Designing an antibody against the RuvB C-terminal domain

The surface this antibody covers combines a nonpolar patch of phenylalanine, proline and valine with an arginine-rich turn between two strands. It belongs to a Holliday junction DNA helicase RuvB C-terminal domain-containing protein from Hyphomicrobiales. Every complex here is a computed model, and every outcome a prediction rather than a measurement.

Target sequence: MDLIRLDRRYLLLIAETFLGGPVGIETIAAALSEPRDAIEDIVEPYLLQQGFIQRTARGRILTEKAWSHLGLAAPASTSIQKRTQLY

Starting antibody variable domains: VH: QVQLVQSGAEVKKPGSSVKVSCKASGYDFNYNDISWVRQAPGQGLEYLGIIILLYDAANYNEKFKGRVTITADKSTSTAYMELSSLRSEDTAVYYCARVPSIWSTDPDDDFVWGQGTMVTVSS VL: DVVMTQSPLSLPVTLGQPASISCRSSQSLSDDYYVADLYWFQQRPGQSPRRLIYKISNRSSGVPDRFSGSGSGTDFTLKISRVEAEDVGVYYCMQEYDGHFTFGQGTKLEIK

This is the structural model for those sequences.
């Protein structure tokens, strides 16, 4: 059983499984086994306010601040600026 | 030059499956998403799903009740859409499209569409 | 589920006259919880769709400036200031949300 708080589970999911995003809210909710409304209305407002995530039309992405907060290195080709320019 | 080339027209019987290929060239396939859209004769555009190549995951329009499967082969830069349990109402032109980056401010970063693949489902 | 509703569905226009196509979204594109993009596509007979407008009002490269997009909230409009013969086709609004595309029904533009 994972005892980590839901907001930290959220950030780790995007960081490790989705390589920092973008990833859609339905995919996030399914992967966390949580209702979409709980993620969107309870978890995400704090993370947005703290500058850990951004919501885009393609889904949610982690910011550089989130990678630093988690103590993880972003994959070498996946910095926030570099990832936004990969498309 | 960005280009998507689709497989040729198919005639299928009800109950069978079809797999349409979409070969991409002229860009980095691994970092771009591919969407699939269809158009029944005389009808509008209908979204089927998208594959996000970065982490090899697909999302689907719920309307198709798990009948659609979208995959990709990165070694050949080819995306695939398979539609199973075909019905006559699945008769349509099927398009693949490379979708633009949402962060791009370049008006040249645009949708690039395949030429379309006609799938006819008839007894 | 988001629904995109276009009007009119059929639009006969005299050459050289303006045309206007409306698109309404069932959910606002601009509130704190809902982040989406709005596009306009043109499909000429027998061709693949072509993007005209992205992010509500930005023209794609090569699109004549007689095409303009506007709107906010739930209501969006594509305008053609002077319709030309090459503008015949079907026009679709499309919302992108969370990687999913939702098309309007299409508006068939014809020269009368």
């Amino acid at each position: 059983m994972d005892l980590i708080r839901l907001d930290r589970r959220y950030l780790l999911l995007i960081a490790e499984t989705f390589l920092g995003g973008p990833v859609g809210i339905e995919t996030i909710a399914a992967a966390l086994s949580e209702p979409r409304d709980a993620i969107e209305d309870i978890v995400e407002p704090y993370l947005l306010q703290q500058g850990f995530i951004q919501r885009t039309a393609r889904g949610r992405i982690l910011t550089e601040k989130a990678w630093s907060h988690l103590g993880l290195a972003a994959p070498a080709s996946t910095s926030i600026q570099k990832r936004t320019q990969l498309y | 030059q960005v280009q998507l080339v689709q497989s040729g027209a198919e005639v299928k019987k009800p109950g069978s499956s079809v797999k349409v290929s979409c070969k991409a060239s002229g860009y980095d396939f691994n970092y771009n998403d591919i969407s699939w859209v269809r158009q029944a004769p005389g009808q509008g555009l209908e979204y089927l799903g998208i594959i996000i190549l970065l982490y090899d995951a697909a999302n689907y329009n719920e309307k198709f009740k798990g009948r659609v499967t979208i995959t990709a082969d990165k070694s050949t830069s080819t995306a695939y859409m398979e539609l199973s349990s075909l019905r006559s109402e699945d008769t349509a032109v099927y398009y693949c499209a490379r979708v633009p980056s949402i962060w791009s401010t370049d008006p040249d970063d645009d949708f690039v569409w395949g030429q379309g693949t006609m799938v006819t489902v008839s007894s | 589920d988001v629904v995109m509703t276009q009007s009119p569905l059929s639009l006969p226009v005299t050459l050289g006259q303006p045309a206007s196509i409306s698109c309404r979204s069932s959910q606002s594109l601009s509130d704190d919880y809902y982040v989406a993009d709005l596009y306009w596509f043109q499909q000429r007979p027998g061709q693949s769709p072509r993007r005209l407008i992205y992010k509500i009002s930005n023209r794609s490269s090569g699109v004549p400036d007689r095409f303009s997009g506007s709107g906010s909230g739930t209501d969006f409009t594509l305008k053609i200031s002077r319709v030309e013969a090459e503008d015949v086709g079907v026009y679709y609004c499309m919302q992108e949300y969370d990687g999913h595309f939702t098309f309007g029904q299409g508006t068939k533009l014809e020269i009368k």

Numbering is sequential along each chain. Antibody residues are marked heavy-chain or light-chain, and all others are the target's. Each trial alters the incumbent, the best design so far.

At the start, heavy-chain Asp33 and light-chain Glu96 form salt bridges with Arg58 in the turn, and light-chain Asp98 pairs with Arg60. Heavy-chain Tyr55 and heavy-chain Trp103 both rest against Pro22 in the nonpolar patch.

What does heavy-chain Y55F/S101G do to the starting design? The variant is predicted to bind more weakly and is set aside. Heavy-chain Tyr55 covers Phe18, Pro22 and Val23 and hydrogen-bonds to the Pro22 backbone, while heavy-chain Ser101 meets Tyr87. Losing the tyrosine hydroxyl or loosening a loop with glycine could be responsible, but the variant cannot be placed reliably on the target.

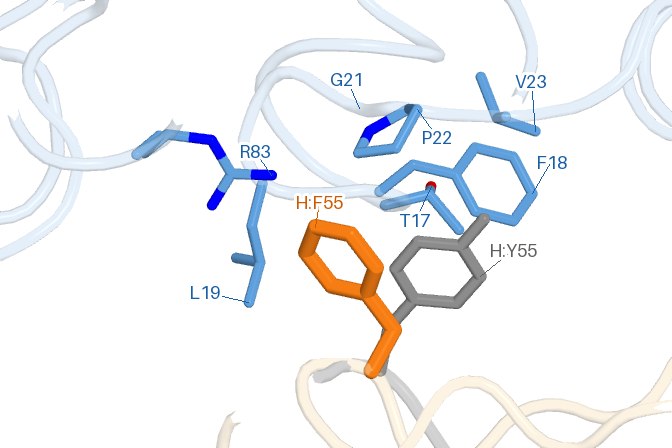
Heavy-chain Y55F is overlaid on the starting pose, with the old side chain gray, the new one orange, and target residues including Phe18, Pro22 and Val23 blue. In every panel, a dashed line is a polar contact in that particular model; the text goes by what most predictions agree on, which may be fewer bonds.

How does heavy-chain Y55N/W103Y fare? The modelled interface improves, and this becomes the incumbent. Heavy-chain Asn55 still lies against Phe18 and hydrogen-bonds to the backbones of both Phe18 and Pro22, a job well suited to a small amide. Heavy-chain Tyr103 only grazes Pro22 and Ile61, where tryptophan packed against both and Tyr87. Meanwhile heavy-chain Ile52 gains Pro22 and Arg58, and heavy-chain Ala57 gains Phe18. Smaller side chains may let their neighbours settle closer, though neither change can be credited alone.

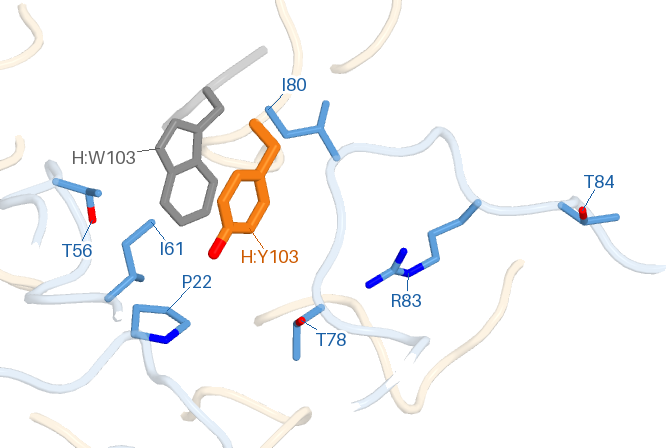
Heavy-chain W103Y is shown with target Pro22, Thr56 and Ile61.

What follows from light-chain Y33S/Y34R? The pair is predicted to be strongly deleterious and is dropped. In the incumbent, light-chain Tyr33 contacts Leu48, and light-chain Tyr34 lies along Arg55, Thr56 and Ala57, hydrogen-bonding to the Ala57 backbone. No dependable complex emerges for the variant, perhaps because the target's basic turn repels another arginine.

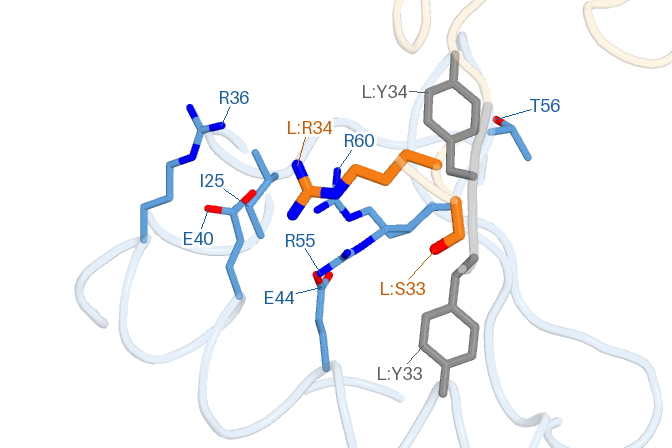
Light-chain Y33S/Y34R is superimposed on the incumbent's pose near target Arg55, Thr56 and Arg60.

And light-chain D31S/Y34F? This design is predicted to bind more tightly and takes over as incumbent. Light-chain Asp31 had a salt bridge to Arg55, whereas serine has no lasting partner. Light-chain Phe34 gives up the tyrosine's packing and hydrogen bond and merely brushes Arg55. These losses do not explain the gain, but they suggest that the old contacts are dispensable.

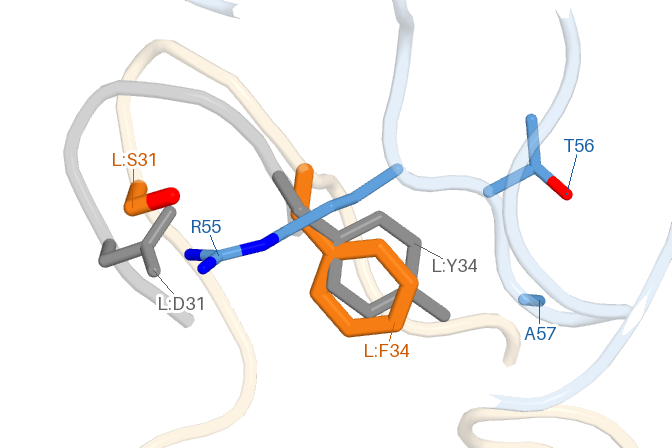
Light-chain D31S/Y34F appears beside target Arg55, Thr56 and Ala57.

What happens when heavy-chain D28S accompanies light-chain D98T? The modelled interface deteriorates sharply, so the incumbent stays. Heavy-chain Asp28 has no regular contact with the target. Light-chain Asp98, however, sits against Gly24 and Ile25, hydrogen-bonds to the Ile25 and Ala57 backbones, and pairs with Arg60. The variant's placement is uncertain, but neutral threonine cannot form that salt bridge, making it the likelier cause.

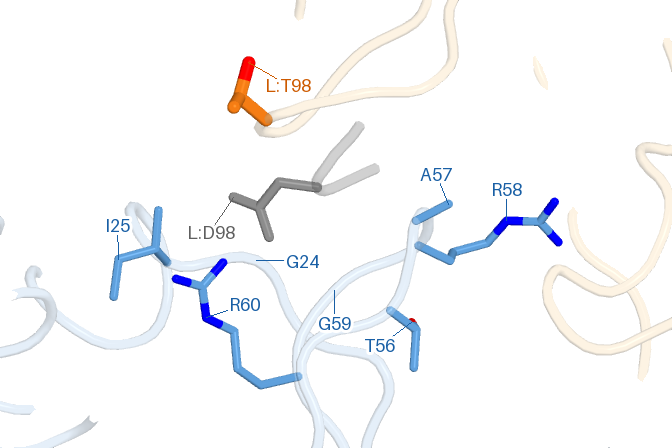
Light-chain D98T is laid onto the incumbent's pose by target Gly24, Ile25 and Arg60.

How does heavy-chain L54T with light-chain E96S compare? It is predicted to bind far more weakly and is discarded. Heavy-chain Leu54 only skims Leu19, Gly21 and Ser77, while light-chain Glu96 contacts Ala57 and forms a salt bridge with Arg58. Removing one of that arginine's two acidic partners is a plausible cause, although the new contacts cannot be read with confidence.

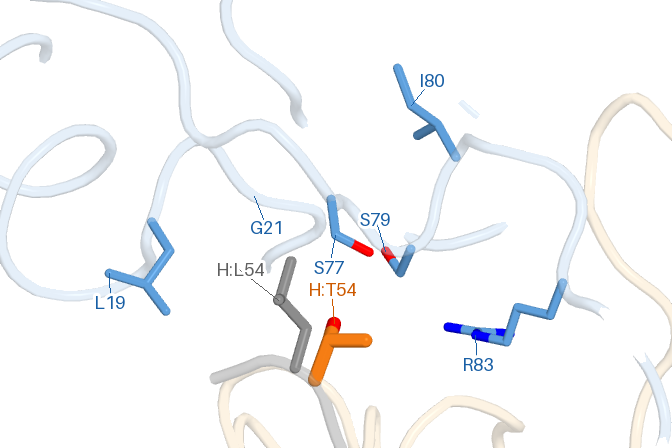
Heavy-chain L54T is drawn with target Leu19, Gly21 and Ser77.

What is the effect of light-chain Y33S/D37E? It is predicted to be beneficial, and both changes carry forward. Light-chain Ser33 grazes Arg55, as the tyrosine does by this stage, and light-chain Glu37 rests on Ala57 as the aspartate did. Glutamate's longer reach might suit the basic surroundings, but the contacts reveal no reason for the gain. The result also points to arginine as the problem in the earlier light-chain Y33S/Y34R trial.

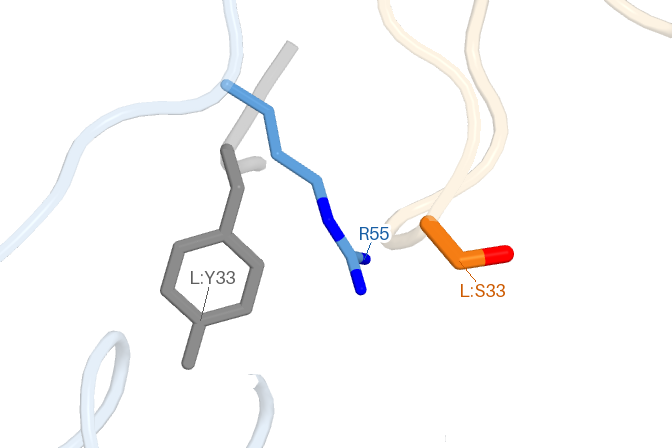
Light-chain Y33S is seen near target Arg55, with the old antibody laid onto the new pose.

Where does heavy-chain I52Y/I102R lead? Predicted binding is much weaker, and the incumbent stands. Both isoleucines contact Arg58, with heavy-chain Ile52 also meeting Pro22 and heavy-chain Ile102 meeting Thr56. The variant finds no convincing position. A tyrosine ring may crowd this space, and a new positive charge may repel Arg58.

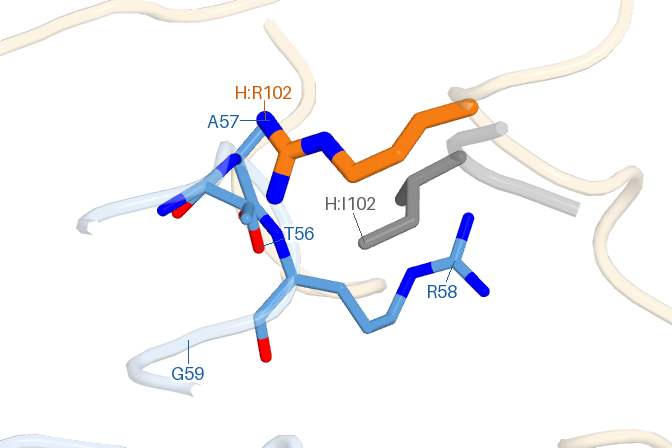
Heavy-chain I102R is overlaid on the incumbent's pose at target Thr56, Ala57 and Arg58.

What about light-chain F34R/E37D? The modelled interface deteriorates severely, and neither change is kept. Light-chain Phe34 has no persistent contact, light-chain Glu37 lies on Ala57, and their replacements cannot be located reliably. Aspartate restores a residue that earlier incumbents carried, whereas arginine at this position now features in two large setbacks. Charge repulsion is again a reasonable inference, though the shorter acid may contribute.

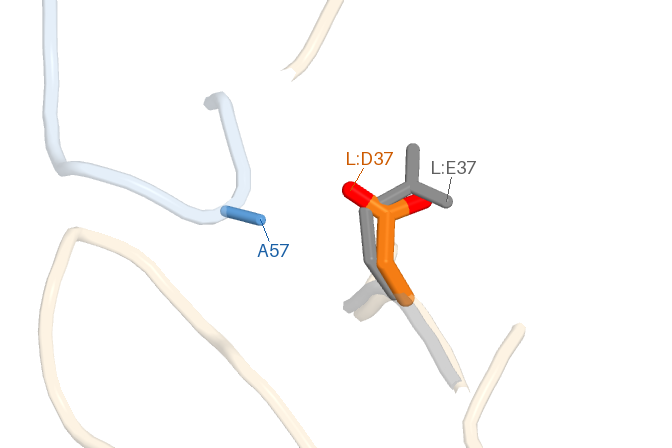
Light-chain E37D is superimposed on the incumbent's pose beside target Ala57.

How does the design respond to heavy-chain Y27N/S101L? It is predicted to bind more weakly, leaving the incumbent in place. Heavy-chain Asn27 loses the tyrosine's packing against Tyr87. Heavy-chain Leu101 reaches Lys82, where serine only brushed Thr84. Heavy-chain Ile102 gains Pro22 and heavy-chain Tyr103 hydrogen-bonds to Gln54, but heavy-chain Glu62 comes close to the like-charged Glu26. That repulsion and the lost aromatic contact may outweigh the additions.

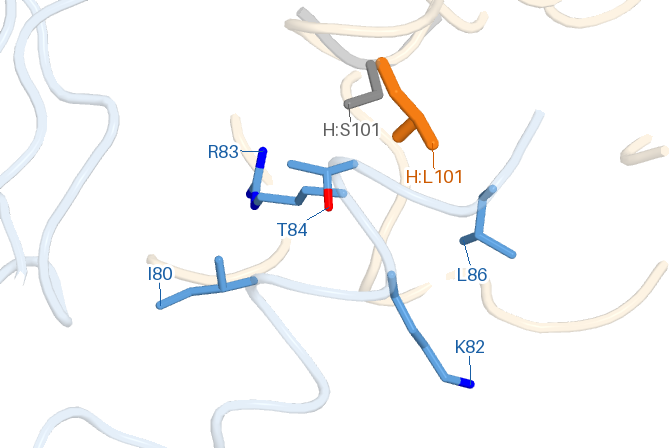
Heavy-chain S101L is shown among target Lys82, Arg83 and Thr84.

What comes of heavy-chain A57V/S101R? The combination is predicted to be deleterious and is not adopted. Heavy-chain Val57 contacts Phe18 as alanine did, and heavy-chain Arg101 trades a faint touch on Thr84 for packing against Leu86 and Tyr87. The antibody shifts, with heavy-chain Tyr31 meeting Leu86 and heavy-chain Tyr103 bonding to Gln54. The added contacts do not account for the decline, though the shift may compromise the overall fit.

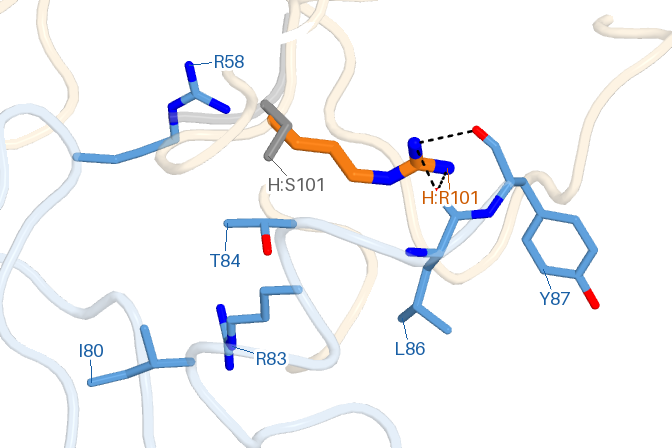
Heavy-chain S101R appears with target Thr84, Leu86 and Tyr87.

What does light-chain S33D/G99K do? This variant is predicted to bind much more weakly and is rejected. Light-chain Ser33 scarcely reaches Arg55, but light-chain Gly99 makes a backbone-to-backbone hydrogen bond with Ala57. Glycine permits a close approach that a long, positive lysine could obstruct. With two changes and no trustworthy model of the complex, that remains an inference.

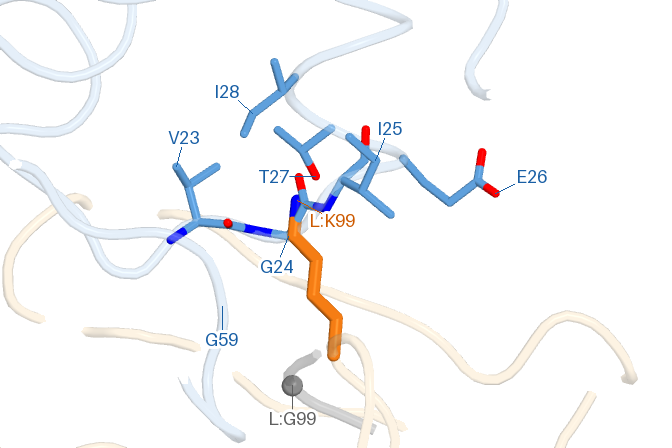
Light-chain G99K is laid onto the incumbent's pose near target Gly24, Glu26 and Thr27.

How does heavy-chain N55P/Y103W turn out? The modelled interface deteriorates greatly, and the incumbent is retained. Heavy-chain Asn55 bonds to the Phe18 and Pro22 backbones, and heavy-chain Tyr103 by now nestles against Ile61, Ile80 and Gln81. The variant has no well-defined placement. Proline cannot donate hydrogen bonds and restricts the loop, so it seems more suspect than tryptophan, which the starting design accommodated.

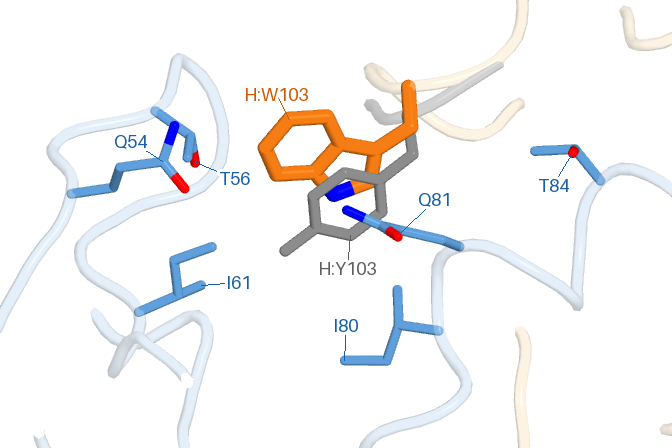
Heavy-chain Y103W is overlaid on the incumbent's pose by target Ile61, Ile80 and Gln81.

What is the result of heavy-chain Y31A/L54M? It is predicted to be neutral, so the incumbent remains. Heavy-chain Tyr31 contacts Ser77 and Arg83 and bonds to the latter through its own backbone, while alanine just grazes Lys82. Heavy-chain Met54 stays as peripheral as leucine, skimming Leu19, Thr78 and Lys82. Elsewhere, contacts form with Val23, Thr27 and Ala57 as others to Arg55, Thr56 and Ile61 lapse, so gains and losses may cancel.

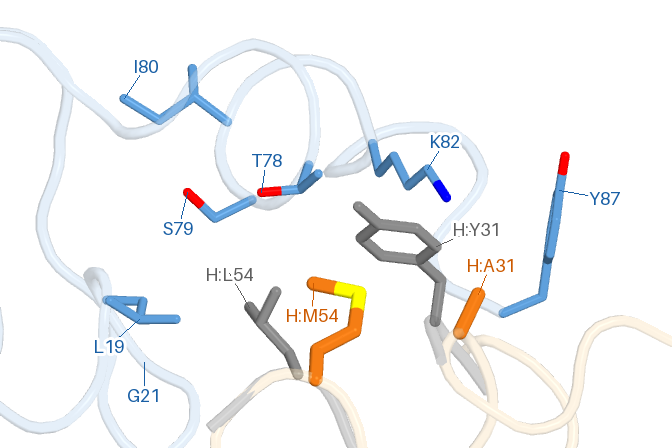
Heavy-chain Y31A/L54M is drawn with target Leu19, Thr78 and Lys82.

And heavy-chain N32D/Y103G? The design is predicted to bind more weakly and is passed over. Heavy-chain Asp32 loses the asparagine's slight touch on Arg83, and heavy-chain Gly103 loses all packing against Ile61, Ile80 and Gln81. Heavy-chain Ile102 picks up Pro22, apparently without compensating. The missing ring is the more obvious explanation, though it is not tested alone.

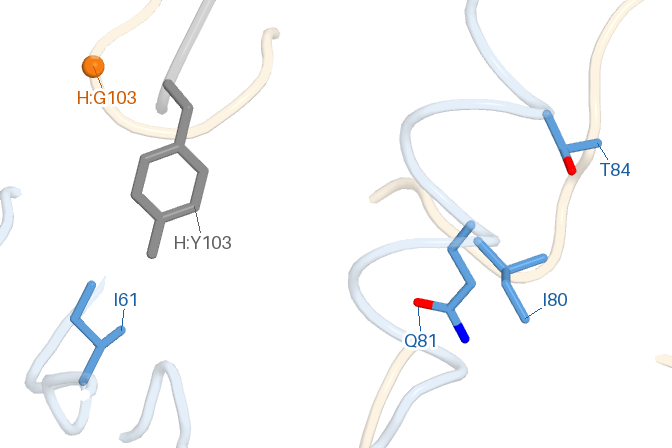
Heavy-chain Y103G is shown beside target Ile61, Ile80 and Gln81.

What happens with heavy-chain I102F plus light-chain S33F? Together they are predicted to be highly deleterious, and the incumbent holds. Heavy-chain Phe102 keeps the isoleucine's contacts with Thr56 and Arg58 and adds Pro22 and Ile61. Light-chain Phe33 packs against Arg55, which serine hardly reached. The contacts leave the loss unexplained, a reminder that touching more of the target need not mean fitting it better.

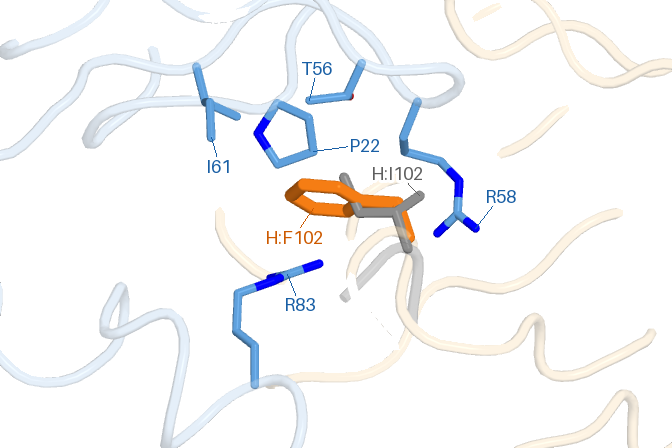
Heavy-chain I102F appears among target Pro22, Thr56, Arg58 and Ile61.

How does heavy-chain Y31F/N55T perform? Binding is predicted to be far weaker, and both changes are dropped. Heavy-chain Tyr31 lies against Ser77 and Arg83, and heavy-chain Asn55 bonds to the Phe18 and Pro22 backbones. The variant's contacts are uncertain. Since the tyrosine gave way to alanine in a neutral trial, suspicion falls on threonine, whose short, branched side chain may not reproduce the amide's bonds.

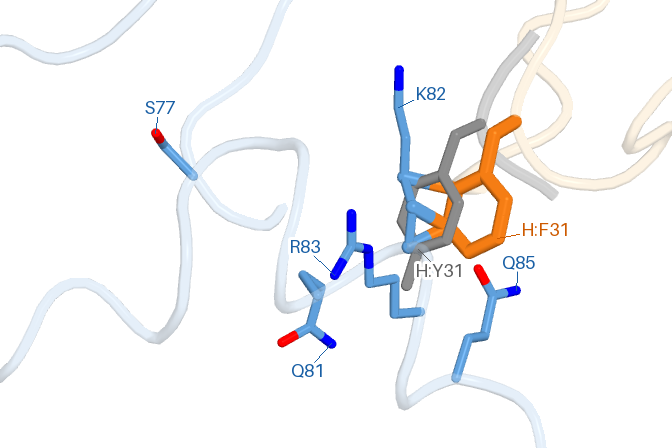
Heavy-chain Y31F is seen with target Ser77, Gln81 and Arg83.

What does heavy-chain D33Q with light-chain D98F bring? The modelled interface deteriorates drastically, and the incumbent is unchanged. Heavy-chain Asp33 pairs with Arg58, while light-chain Asp98 pairs with Arg60 and bonds to the Ile25 and Ala57 backbones. No credible complex results, plausibly because neither replacement can form a salt bridge, though their shares cannot be separated.

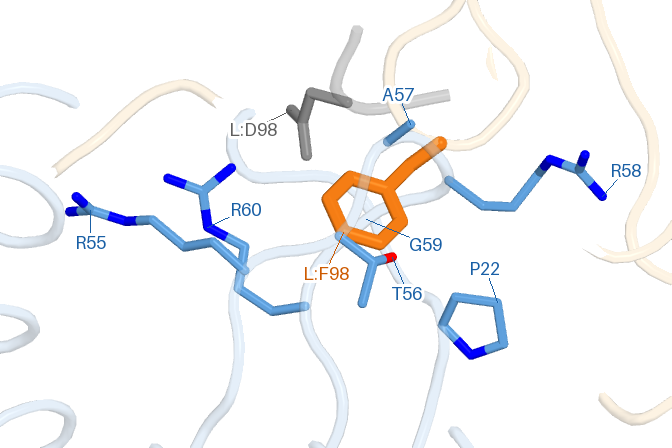
Light-chain D98F is superimposed on the incumbent's pose near target Ala57, Arg58 and Arg60.

The best design overall carries heavy-chain Y55N/W103Y and light-chain D31S/Y33S/Y34F/D37E. It is predicted to bind far more tightly than the start, with moderate confidence in its modelled interface.

Final sequence: VH: QVQLVQSGAEVKKPGSSVKVSCKASGYDFNYNDISWVRQAPGQGLEYLGIIILLNDAANYNEKFKGRVTITADKSTSTAYMELSSLRSEDTAVYYCARVPSIYSTDPDDDFVWGQGTMVTVSS VL: DVVMTQSPLSLPVTLGQPASISCRSSQSLSSDSFVAELYWFQQRPGQSPRRLIYKISNRSSGVPDRFSGSGSGTDFTLKISRVEAEDVGVYYCMQEYDGHFTFGQGTKLEIK

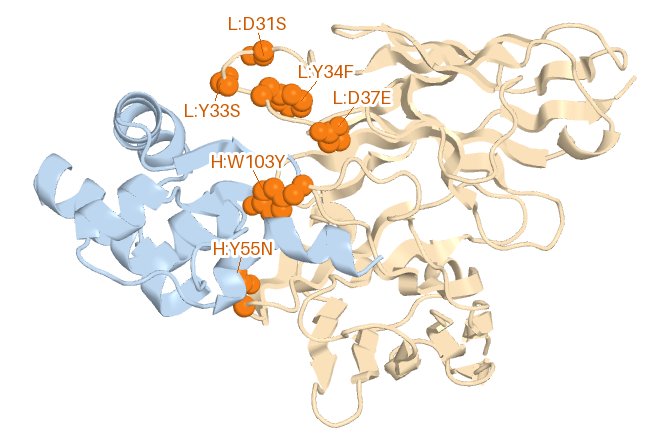
The whole final complex shows the target in pale blue and the antibody in pale orange, with side chains that differ from the start as orange spheres.

The predictions favor an acidic rim around the target's basic turn: heavy-chain Asp33 and light-chain Glu96 for Arg58, and light-chain Asp98 for Arg60 and the Ile25 backbone. Beside Ala57, they favor light-chain Glu37 and the close backbone approach of light-chain Gly99. Medium-sized aliphatic side chains, heavy-chain Ile52 and heavy-chain Ile102, complete the packing around Arg58.

Beyond the turn, the models prefer a small amide, heavy-chain Asn55, for the Phe18 and Pro22 backbones, and a ring, heavy-chain Tyr103, against Ile61, Ile80 and Gln81. They disfavor removing the acids that pair with Arg58 and Arg60, adding positive charge at light-chain positions 34 and 99, and enlarging heavy-chain positions 52, 101 and 102. Because every trial combines two changes, these preferences for single positions are inferences. Across them, charge complementarity and fit appear to be better guides to predicted binding than added contact.